# Nanobody substitutions against a CIP111-like protein

The target is a CIP111-like protein from Pentapetalae.

Target sequence: MASRASVELHTLIYFRNQPIDTEARIVKIRSNGFIVFVPKYGIEGPVYLTTRAEKGSGEWRVDEQQQKIIKMDNNSLSYSVLQAVRIHMEVVERQPNRPKLQLTLIT

Starting nanobody, numbered sequentially along the chain: QVQLQESGGGLVEAGGSLRLSCLGSGLTSSDFRRGWFRQAPGKEREFVASIFESIGDTNYADSVKGRFTISRDNAKNTVYLQMSSLKPEDTAVYYCAGGRGEDLDVWGQGTQVTVSS

Predicted structure:
Amino acid sequence: MASRASVELHTLIYFRNQPIDTEARIVKIRSNGFIVFVPKYGIEGPVYLTTRAEKGSGEWRVDEQQQKIIKMDNNSLSYSVLQAVRIHMEVVERQPNRPKLQLTLIT
Amino acid sequence: QVQLQESGGGLVEAGGSLRLSCLGSGLTSSDFRRGWFRQAPGKEREFVASIFESIGDTNYADSVKGRFTISRDNAKNTVYLQMSSLKPEDTAVYYCAGGRGEDLDVWGQGTQVTVSS
Repeated sequence: MASRASVELHTLIYFRNQPIDTEARIVKIRSNGFIVFVPKYGIEGPVYLTTRAEKGSGEWRVDEQQQKIIKMDNNSLSYSVLQAVRIHMEVVERQPNRPKLQLTLIT
Repeated sequence: QVQLQESGGGLVEAGGSLRLSCLGSGLTSSDFRRGWFRQAPGKEREFVASIFESIGDTNYADSVKGRFTISRDNAKNTVYLQMSSLKPEDTAVYYCAGGRGEDLDVWGQGTQVTVSS
């Protein structure tokens, strides 16, 4: 089985200039979003629901017992562990020579 | 590369209304978060409003809730900030910003809004 470094490099090469939308499942709730697993490619990664620039606004709360993240101003907007979501996968380079696979929630 | 261009700023009387526009170019999908920020002279830049375009999630600073509305027009790739019940303390340069991840890393040049008493 390939090492983690080898798998990460292979993933970046594969997705370079090939952004793709695909199905994923939420596997863990976090305070600022969640971790998803992408079965088609065997990839796990973070998805963010907030940015750091929104300090104290548009907050989400974590319900650990229900394993959900819920929008504080709109309780009908929530995401749960095991929920299927669609994500956009794209290689981005925010810092020079530091490409990363970015997973973004879509409809 | 994504570029953002603001428009619609100007001088308006207190109690008045103004609509700002943020035109995006170079966007390849609707999964781009955009927001408005403002900076008054001698003050730190502060968050005003944001929209997560993919899921339609909107957020507002407490100081503008009930007075400002953020929205988007997918056909024109434009995000709007409708400002109502304007106050002199809303006077600032308003910036549009956007990004896909944890940070907003694309910024416009800003548009001046001046609210006279």

All structures and effects on binding described here are computed, and none has been tested by experiment.

## 1. R33Q/S50N/I55V

The R33Q/S50N/I55V mutant is expected to have much lower affinity than its parent, the starting nanobody. In the parent, R33 in CDR1 hydrogen bonds to the backbone of target L49 and lies against target T50 and T51. In CDR2, S50 hydrogen bonds to target E54, and I55 rests on target L105. The mutant cannot be placed reliably on the target, and the loss cannot be assigned to any one substitution.

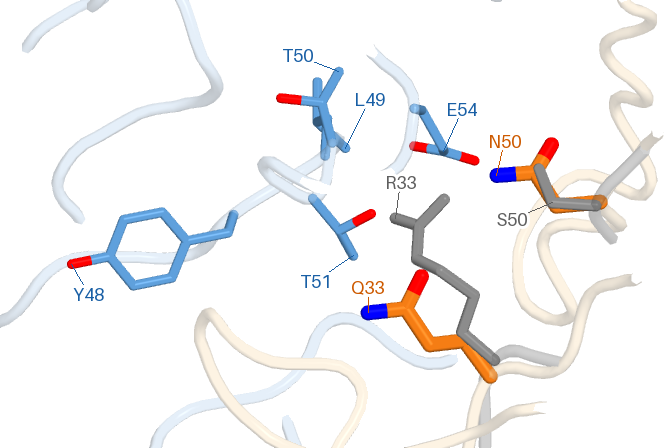
R33Q and S50N overlaid on the parent pose near target L49, T50, T51 and E54, with old side chains gray, new ones orange and target residues blue. Here and below, any dashes link polar atoms that lie close in one sampled model; the text follows the consensus of the predictions, so the two can differ.

## 2. R33L

R33L alone gives a large predicted loss. Leucine has no side-chain donor for the backbone of target L49, and the model no longer settles on a binding mode. This suggests that arginine's reach and polar tip both matter along this target loop.

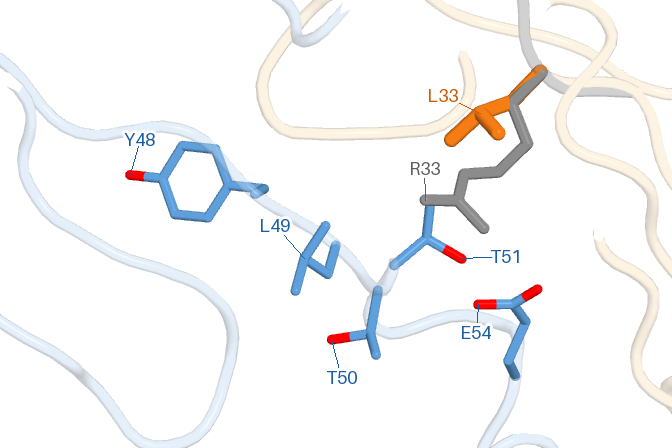
R33L overlaid on the parent pose, beside target Y48, L49, T50 and T51.

## 3. R33M

Predicted affinity is also much lower with R33M. Methionine is a closer match to the long, flexible stem of arginine, yet the complex is again poorly defined. Nonpolar contact with target T50 and T51 seems insufficient without the charged, hydrogen-bonding end group.

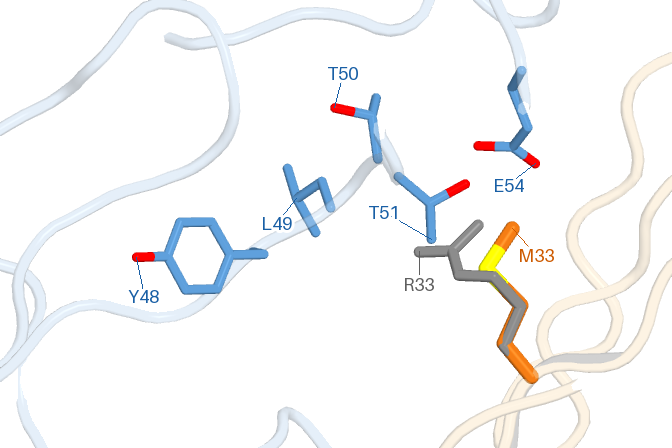
R33M overlaid on the parent pose, with target L49, T50, T51 and E54.

## 4. N59L

N59L is expected to reduce affinity. The parent's N59, in CDR2, hydrogen bonds to target E54 and K71 and sits against target G58. Leucine is similar in size but can make neither bond, which may explain why no dependable pose emerges.

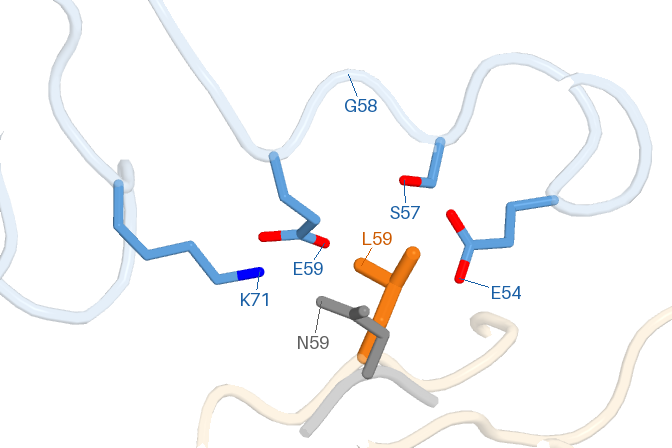
N59L near target E54, S57, G58 and K71.

## 5. T58N/N59H

Combining T58N and N59H in CDR2 brings a large predicted loss, with the nanobody's placement uncertain. Binder T58 only grazes target K71, so the better-connected N59 is the likelier source, although the pair is not separated. Histidine can hydrogen bond, but its ring may not reproduce the geometry of the amide.

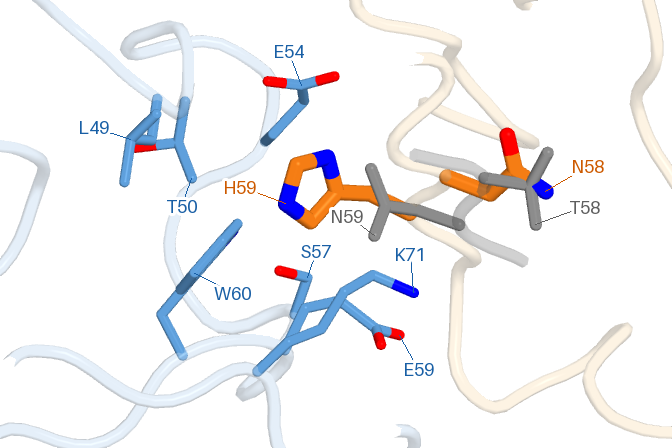
T58N and N59H with target E54, S57, E59 and K71.

## 6. D57A

D57A is expected to enhance affinity, and this mutant becomes the parent. D57, in CDR2, forms a salt bridge with target K71 and also touches target L77. Alanine gives up both of these while still packing against the lysine. Nearby, the backbone of binder T58 gains a hydrogen bond to K71, and binder F52 reaches target L105. Some contacts go, including the bond from binder N59 to K71, and binder E102 switches its hydrogen bond from target N32 to Y48.

A salt bridge is not automatically an asset. Holding a carboxylate beside a leucine costs hydration, and the smaller, neutral residue may let CDR2 settle more comfortably.

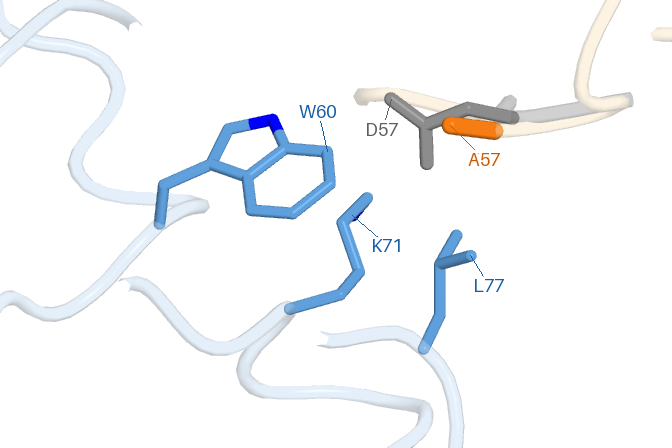
D57A beside target W60, K71 and L77.

## 7. D103T

With D103T, predicted affinity is lower. The CDR3 aspartate pairs with R52 in a target helix, whereas threonine merely brushes target T51 and R94. The backbone hydrogen bond between binder E102 and target R52 also disappears, as does the packing of binder L104 on target T51. Binder N59 regains its bond to target K71, but that apparently does not compensate. This charge pair seems to hold the neighboring loop in place.

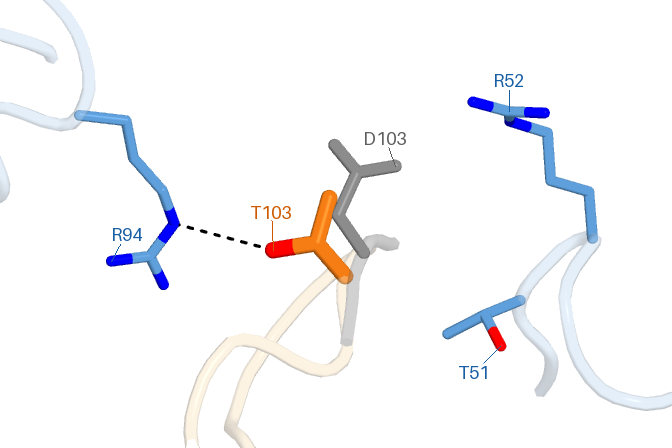
D103T with target T51, R52 and R94.

## 8. T58E/N59S/E102F

T58E/N59S/E102F is expected to reduce affinity sharply, and it yields no convincing complex. In the parent, binder T58 bonds to target K71 through its backbone, and N59 now bonds to target S57. E102, in CDR3, hydrogen bonds to target Y48 and engages target R52 through both backbone and charge. Phenylalanine cannot keep that salt bridge, a plausible cause, but the CDR2 substitutions may contribute too.

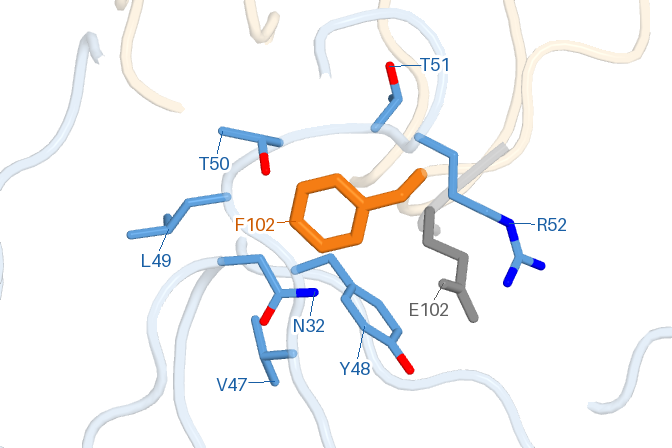
E102F overlaid on the parent pose, near target N32, Y48 and R52.

## 9. S50T/L104D/D105Y

The predicted loss for S50T/L104D/D105Y is large. Binder S50 normally hydrogen bonds to target E54, while in CDR3 L104 lies on target T51 and D105 pairs with target R94. The mutant crowds the serine site with a methyl group, puts a charge at a packing position and removes the arginine's acidic partner. With no trustworthy pose, these possible causes cannot be ranked.

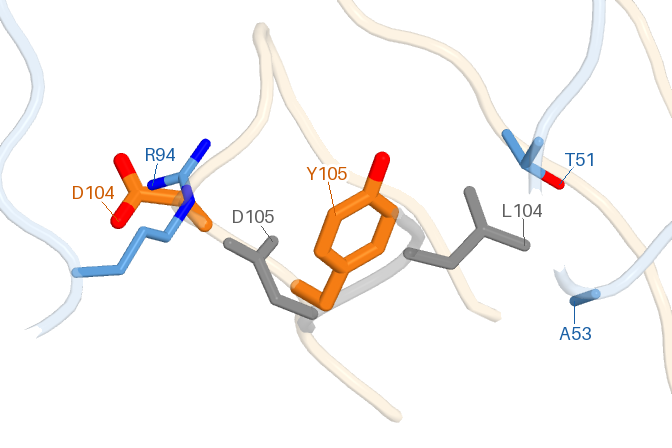
L104D and D105Y overlaid on the parent pose, with target T51, A53 and R94.

## 10. N59F

N59F lowers predicted affinity. The phenyl ring does find room, lying against target E54, E59, W60 and K71, but the hydrogen bond to target S57 is gone. Most of these neighbors are charged, so covering them with a nonpolar ring is probably a poor exchange for the asparagine.

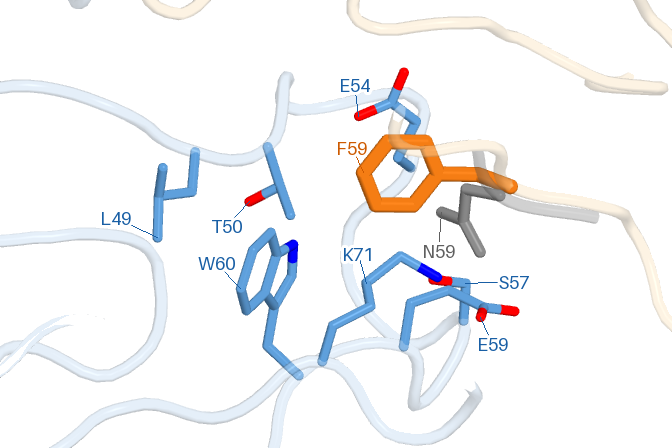
N59F among target E54, S57, E59, W60 and K71.

## 11. R33N/S54M/A57L

R33N/S54M/A57L is expected to weaken binding. Binder N33 makes no persistent contact, where arginine bonded to the backbone of target Y48 and L49. In CDR2, M54 trades a hydrogen bond to the backbone of target L105 for packing on target H88 and T104, and L57 extends to target L49 and W60. The added nonpolar contact may help retain a pose, but it appears not to repay the lost hydrogen bonds.

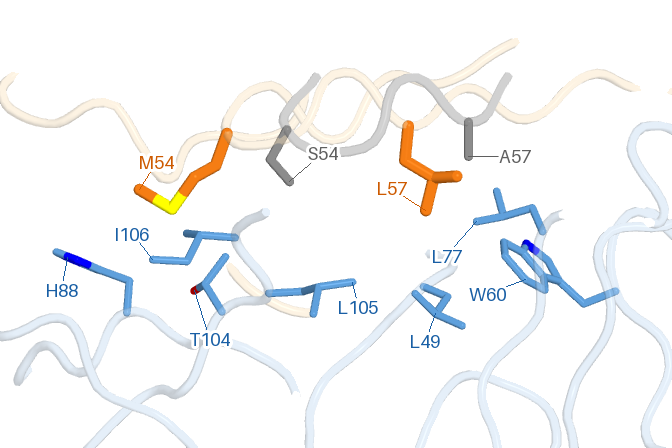
S54M and A57L with target L49, W60, H88, T104 and I106.

## 12. D31I/R34M

D31I/R34M produces a large predicted gain and is carried forward as the parent. Neither new side chain touches the target consistently. Binder R34 did not either, and replacing D31 actually removes packing on target H88 and T104 and a hydrogen bond to the latter.

The new contacts come from CDR1 neighbors: binder F32 now lies against target Y48 and L49, and binder S29 against target H88. A few others lapse, including the hydrogen bonds from binder R33 and E102 to target Y48. The substitutions may reshape CDR1 so that it presents its aromatic ring better, although the contacts do not show which one is responsible.

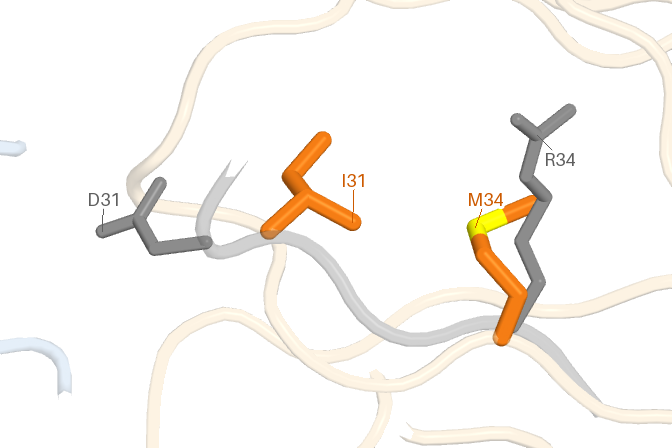
D31I and R34M with the previous binder overlaid on the new pose, and no target residue near enough to be drawn.

## 13. F52H

F52H leaves predicted affinity essentially unchanged, and the parent is retained. Histidine occupies the same CDR2 site against target L49 and L105, suggesting that either flat ring will serve. Elsewhere the changes roughly balance: binder R100 gains contact with target R94, for example, while binder S54 loses a bond to the backbone of target I106.

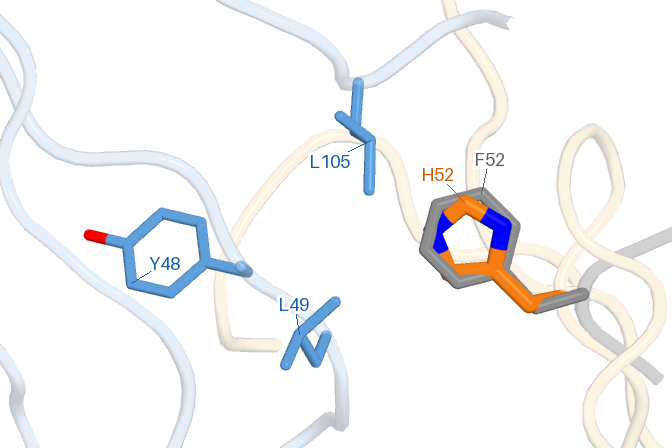
F52H beside target Y48, L49 and L105.

## 14. F32W/R33E/I55F

For F32W/R33E/I55F, predicted affinity falls steeply and the binding mode is unresolved. In this parent, binder R33 forms salt bridges with target E54 and E59 as well as bonding to the backbone of target L49. A glutamate would face like charges, making R33E the natural suspect. The mutant also enlarges binder F32, against target Y48 to T50 and T104, and binder I55, against target W60 and L105, so their effects remain hidden.

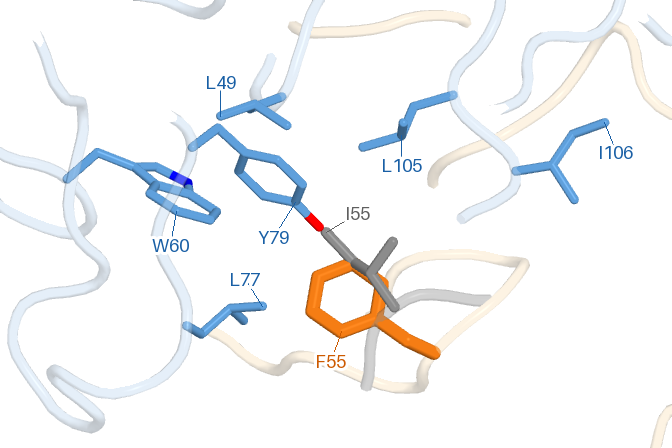
I55F overlaid on the parent pose, near target W60, L77, Y79 and L105.

## 15. R33K/T58P

R33K/T58P is a predicted loss. Lysine preserves the salt bridges to target E54 and E59 and the bond to the backbone of target L49, though not the packing on target T51. Proline keeps the backbone bond to target K71. However, binder I55 leaves target W60 and L105, and binder S54 loses its bond to target I106. Proline may distort CDR2, or lysine may be an imperfect replacement for arginine; this mutant cannot distinguish the two.

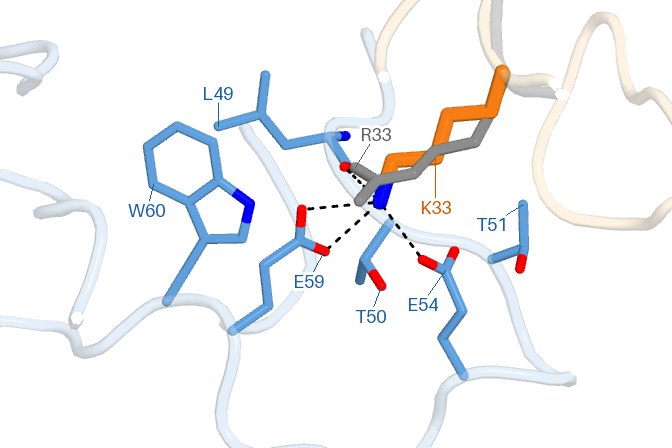
R33K with target L49, T51, E54 and E59.

## 16. S30D/L104I

S30D/L104I is expected to reduce affinity. Binder S30 sits against target E90, whereas the aspartate makes no lasting contact, perhaps through charge repulsion. In CDR3, I104 only skims target T51, where leucine rested on target A53. Binder F32 also withdraws from target Y48, L49 and T50 as R33 gains contact there. Losing that aromatic packing could account for the result, whichever substitution triggers it.

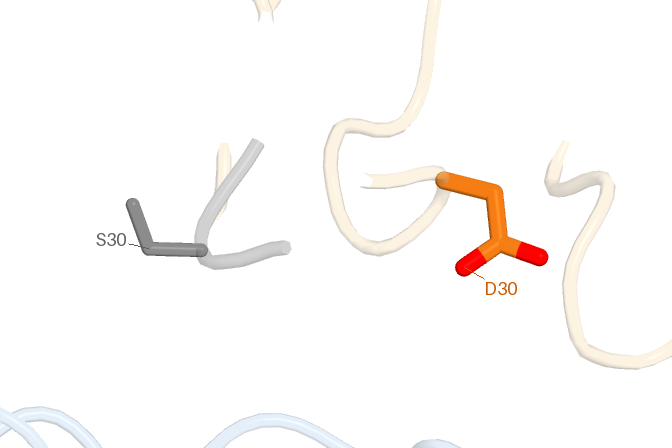
S30D with the parent overlaid on the mutant pose, and no target residue within drawing distance.

## 17. S30G/F32W/F52H

Predicted affinity is higher for S30G/F32W/F52H, which becomes the parent. Where serine simply touched target E90, the backbone of binder G30 hydrogen bonds to target E90 and Q102, and binder S29 also bonds to E90. W32 keeps the phenylalanine's contacts and extends to target T51. H52 stays on target L105 but leaves L49, and binder R33 gives up its bond to the L49 backbone while keeping its salt bridges.

Since F52H alone was neutral, the gain probably comes from CDR1. Glycine may let the backbone approach the target strands while the indole covers more surface, but their shares are unknown.

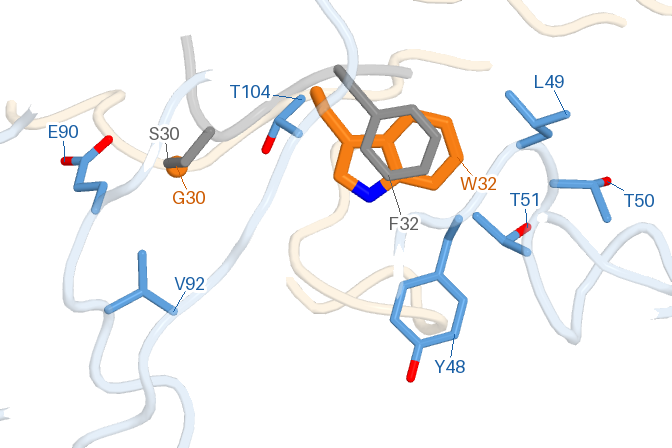
S30G and F32W with target Y48, L49, T50, T51, E90 and T104.

## 18. G101D

G101D has no clear effect on predicted affinity and is not kept. The CDR3 aspartate retains glycine's backbone bond to target Q102, packs against target Y48 and K100, and forms salt bridges with target R94 and K100. The contacts do not explain the lack of benefit. Desolvating the charge or losing glycine's backbone freedom might offset the new pairs.

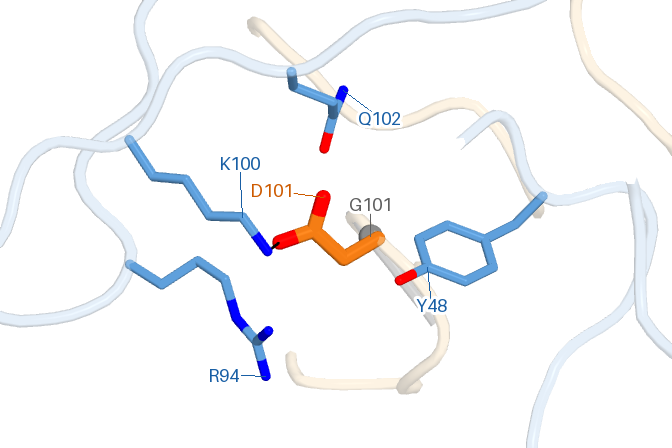
G101D among target Y48, R94, K100 and Q102.

## 19. S29Y/T58R/N59R

S29Y/T58R/N59R is expected to bind much more weakly. Binder Y29 touches target E90 without the serine's hydrogen bond, and R58 loses the backbone bond to target K71, possibly repelled by the lysine. Binder R59 bonds to the backbone of target E54, K55 and S57, but binder F47 loses contact with target S57, and binder D103 its salt bridge to target R94. The disturbance spans all three CDRs and cannot be traced to one substitution.

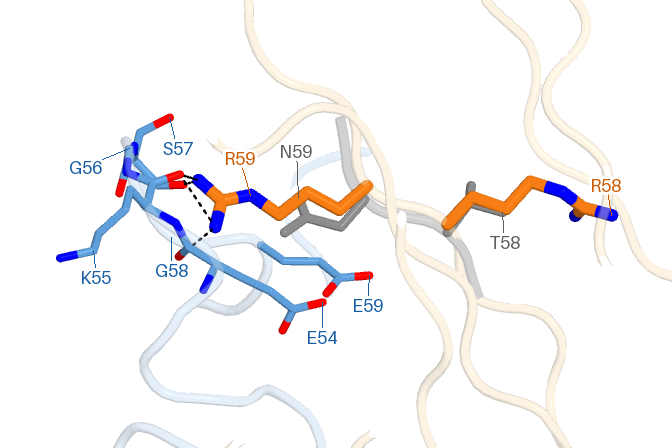
T58R and N59R near target E54, K55, S57 and E59.

## What this target wants from a binder

The best design is mutant 17, which carries S30G/D31I/F32W/R34M/F52H/D57A. Its modeled interface is well defined, and its predicted affinity is much higher than that of the starting nanobody.

Final sequence: QVQLQESGGGLVEAGGSLRLSCLGSGLTSGIWRMGWFRQAPGKEREFVASIHESIGATNYADSVKGRFTISRDNAKNTVYLQMSSLKPEDTAVYYCAGGRGEDLDVWGQGTQVTVSS

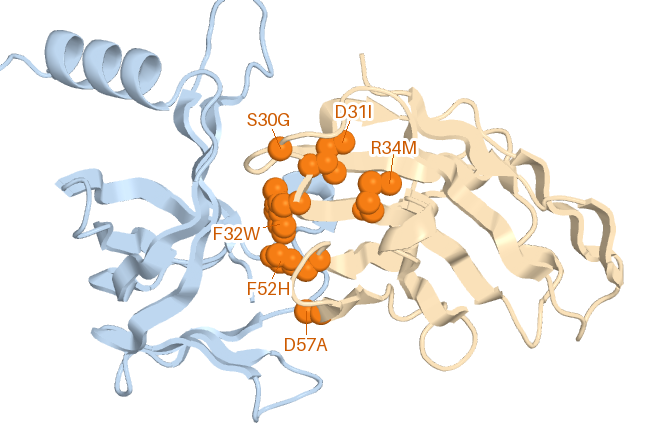
The final complex, with the target pale blue, the nanobody pale orange and side chains that differ from the start as orange spheres.

In CDR1, the predictions favor arginine at 33, facing target E54 and E59, beside a large aromatic residue at 32 that covers target Y48 to T51 and T104. Every mutant that replaces R33 fares worse, including the two that change nothing else. Small residues at 29 and 30 suit the target strands around E90 and Q102, and the I31/M34 pair appears to help indirectly.

In CDR2, they favor alanine over aspartate at 57, a phenylalanine or histidine ring at 52, and I55 against target L105. Compact polar residues, S50 and N59, meet target E54, and the backbone at 58 bonds to target K71. Framework F37 and F47 rest on the target helix at A53 and E54, though neither is varied here.

In CDR3, they favor keeping the acidic E102, D103 and D105 opposite target R52 and R94, with L104 on target A53. Of these, only D103 is tested alone, and a further acid at 101 brings no clear benefit.

The models argue against removing the positive charge at binder position 33, placing nonpolar or bulky residues at 59, and stripping acids from CDR3. An acid at 30, beside target E90, is also suspect. Throughout, added contacts alone are a poor guide to predicted gains, which here accompany a better-seated loop more often than a new charge pair.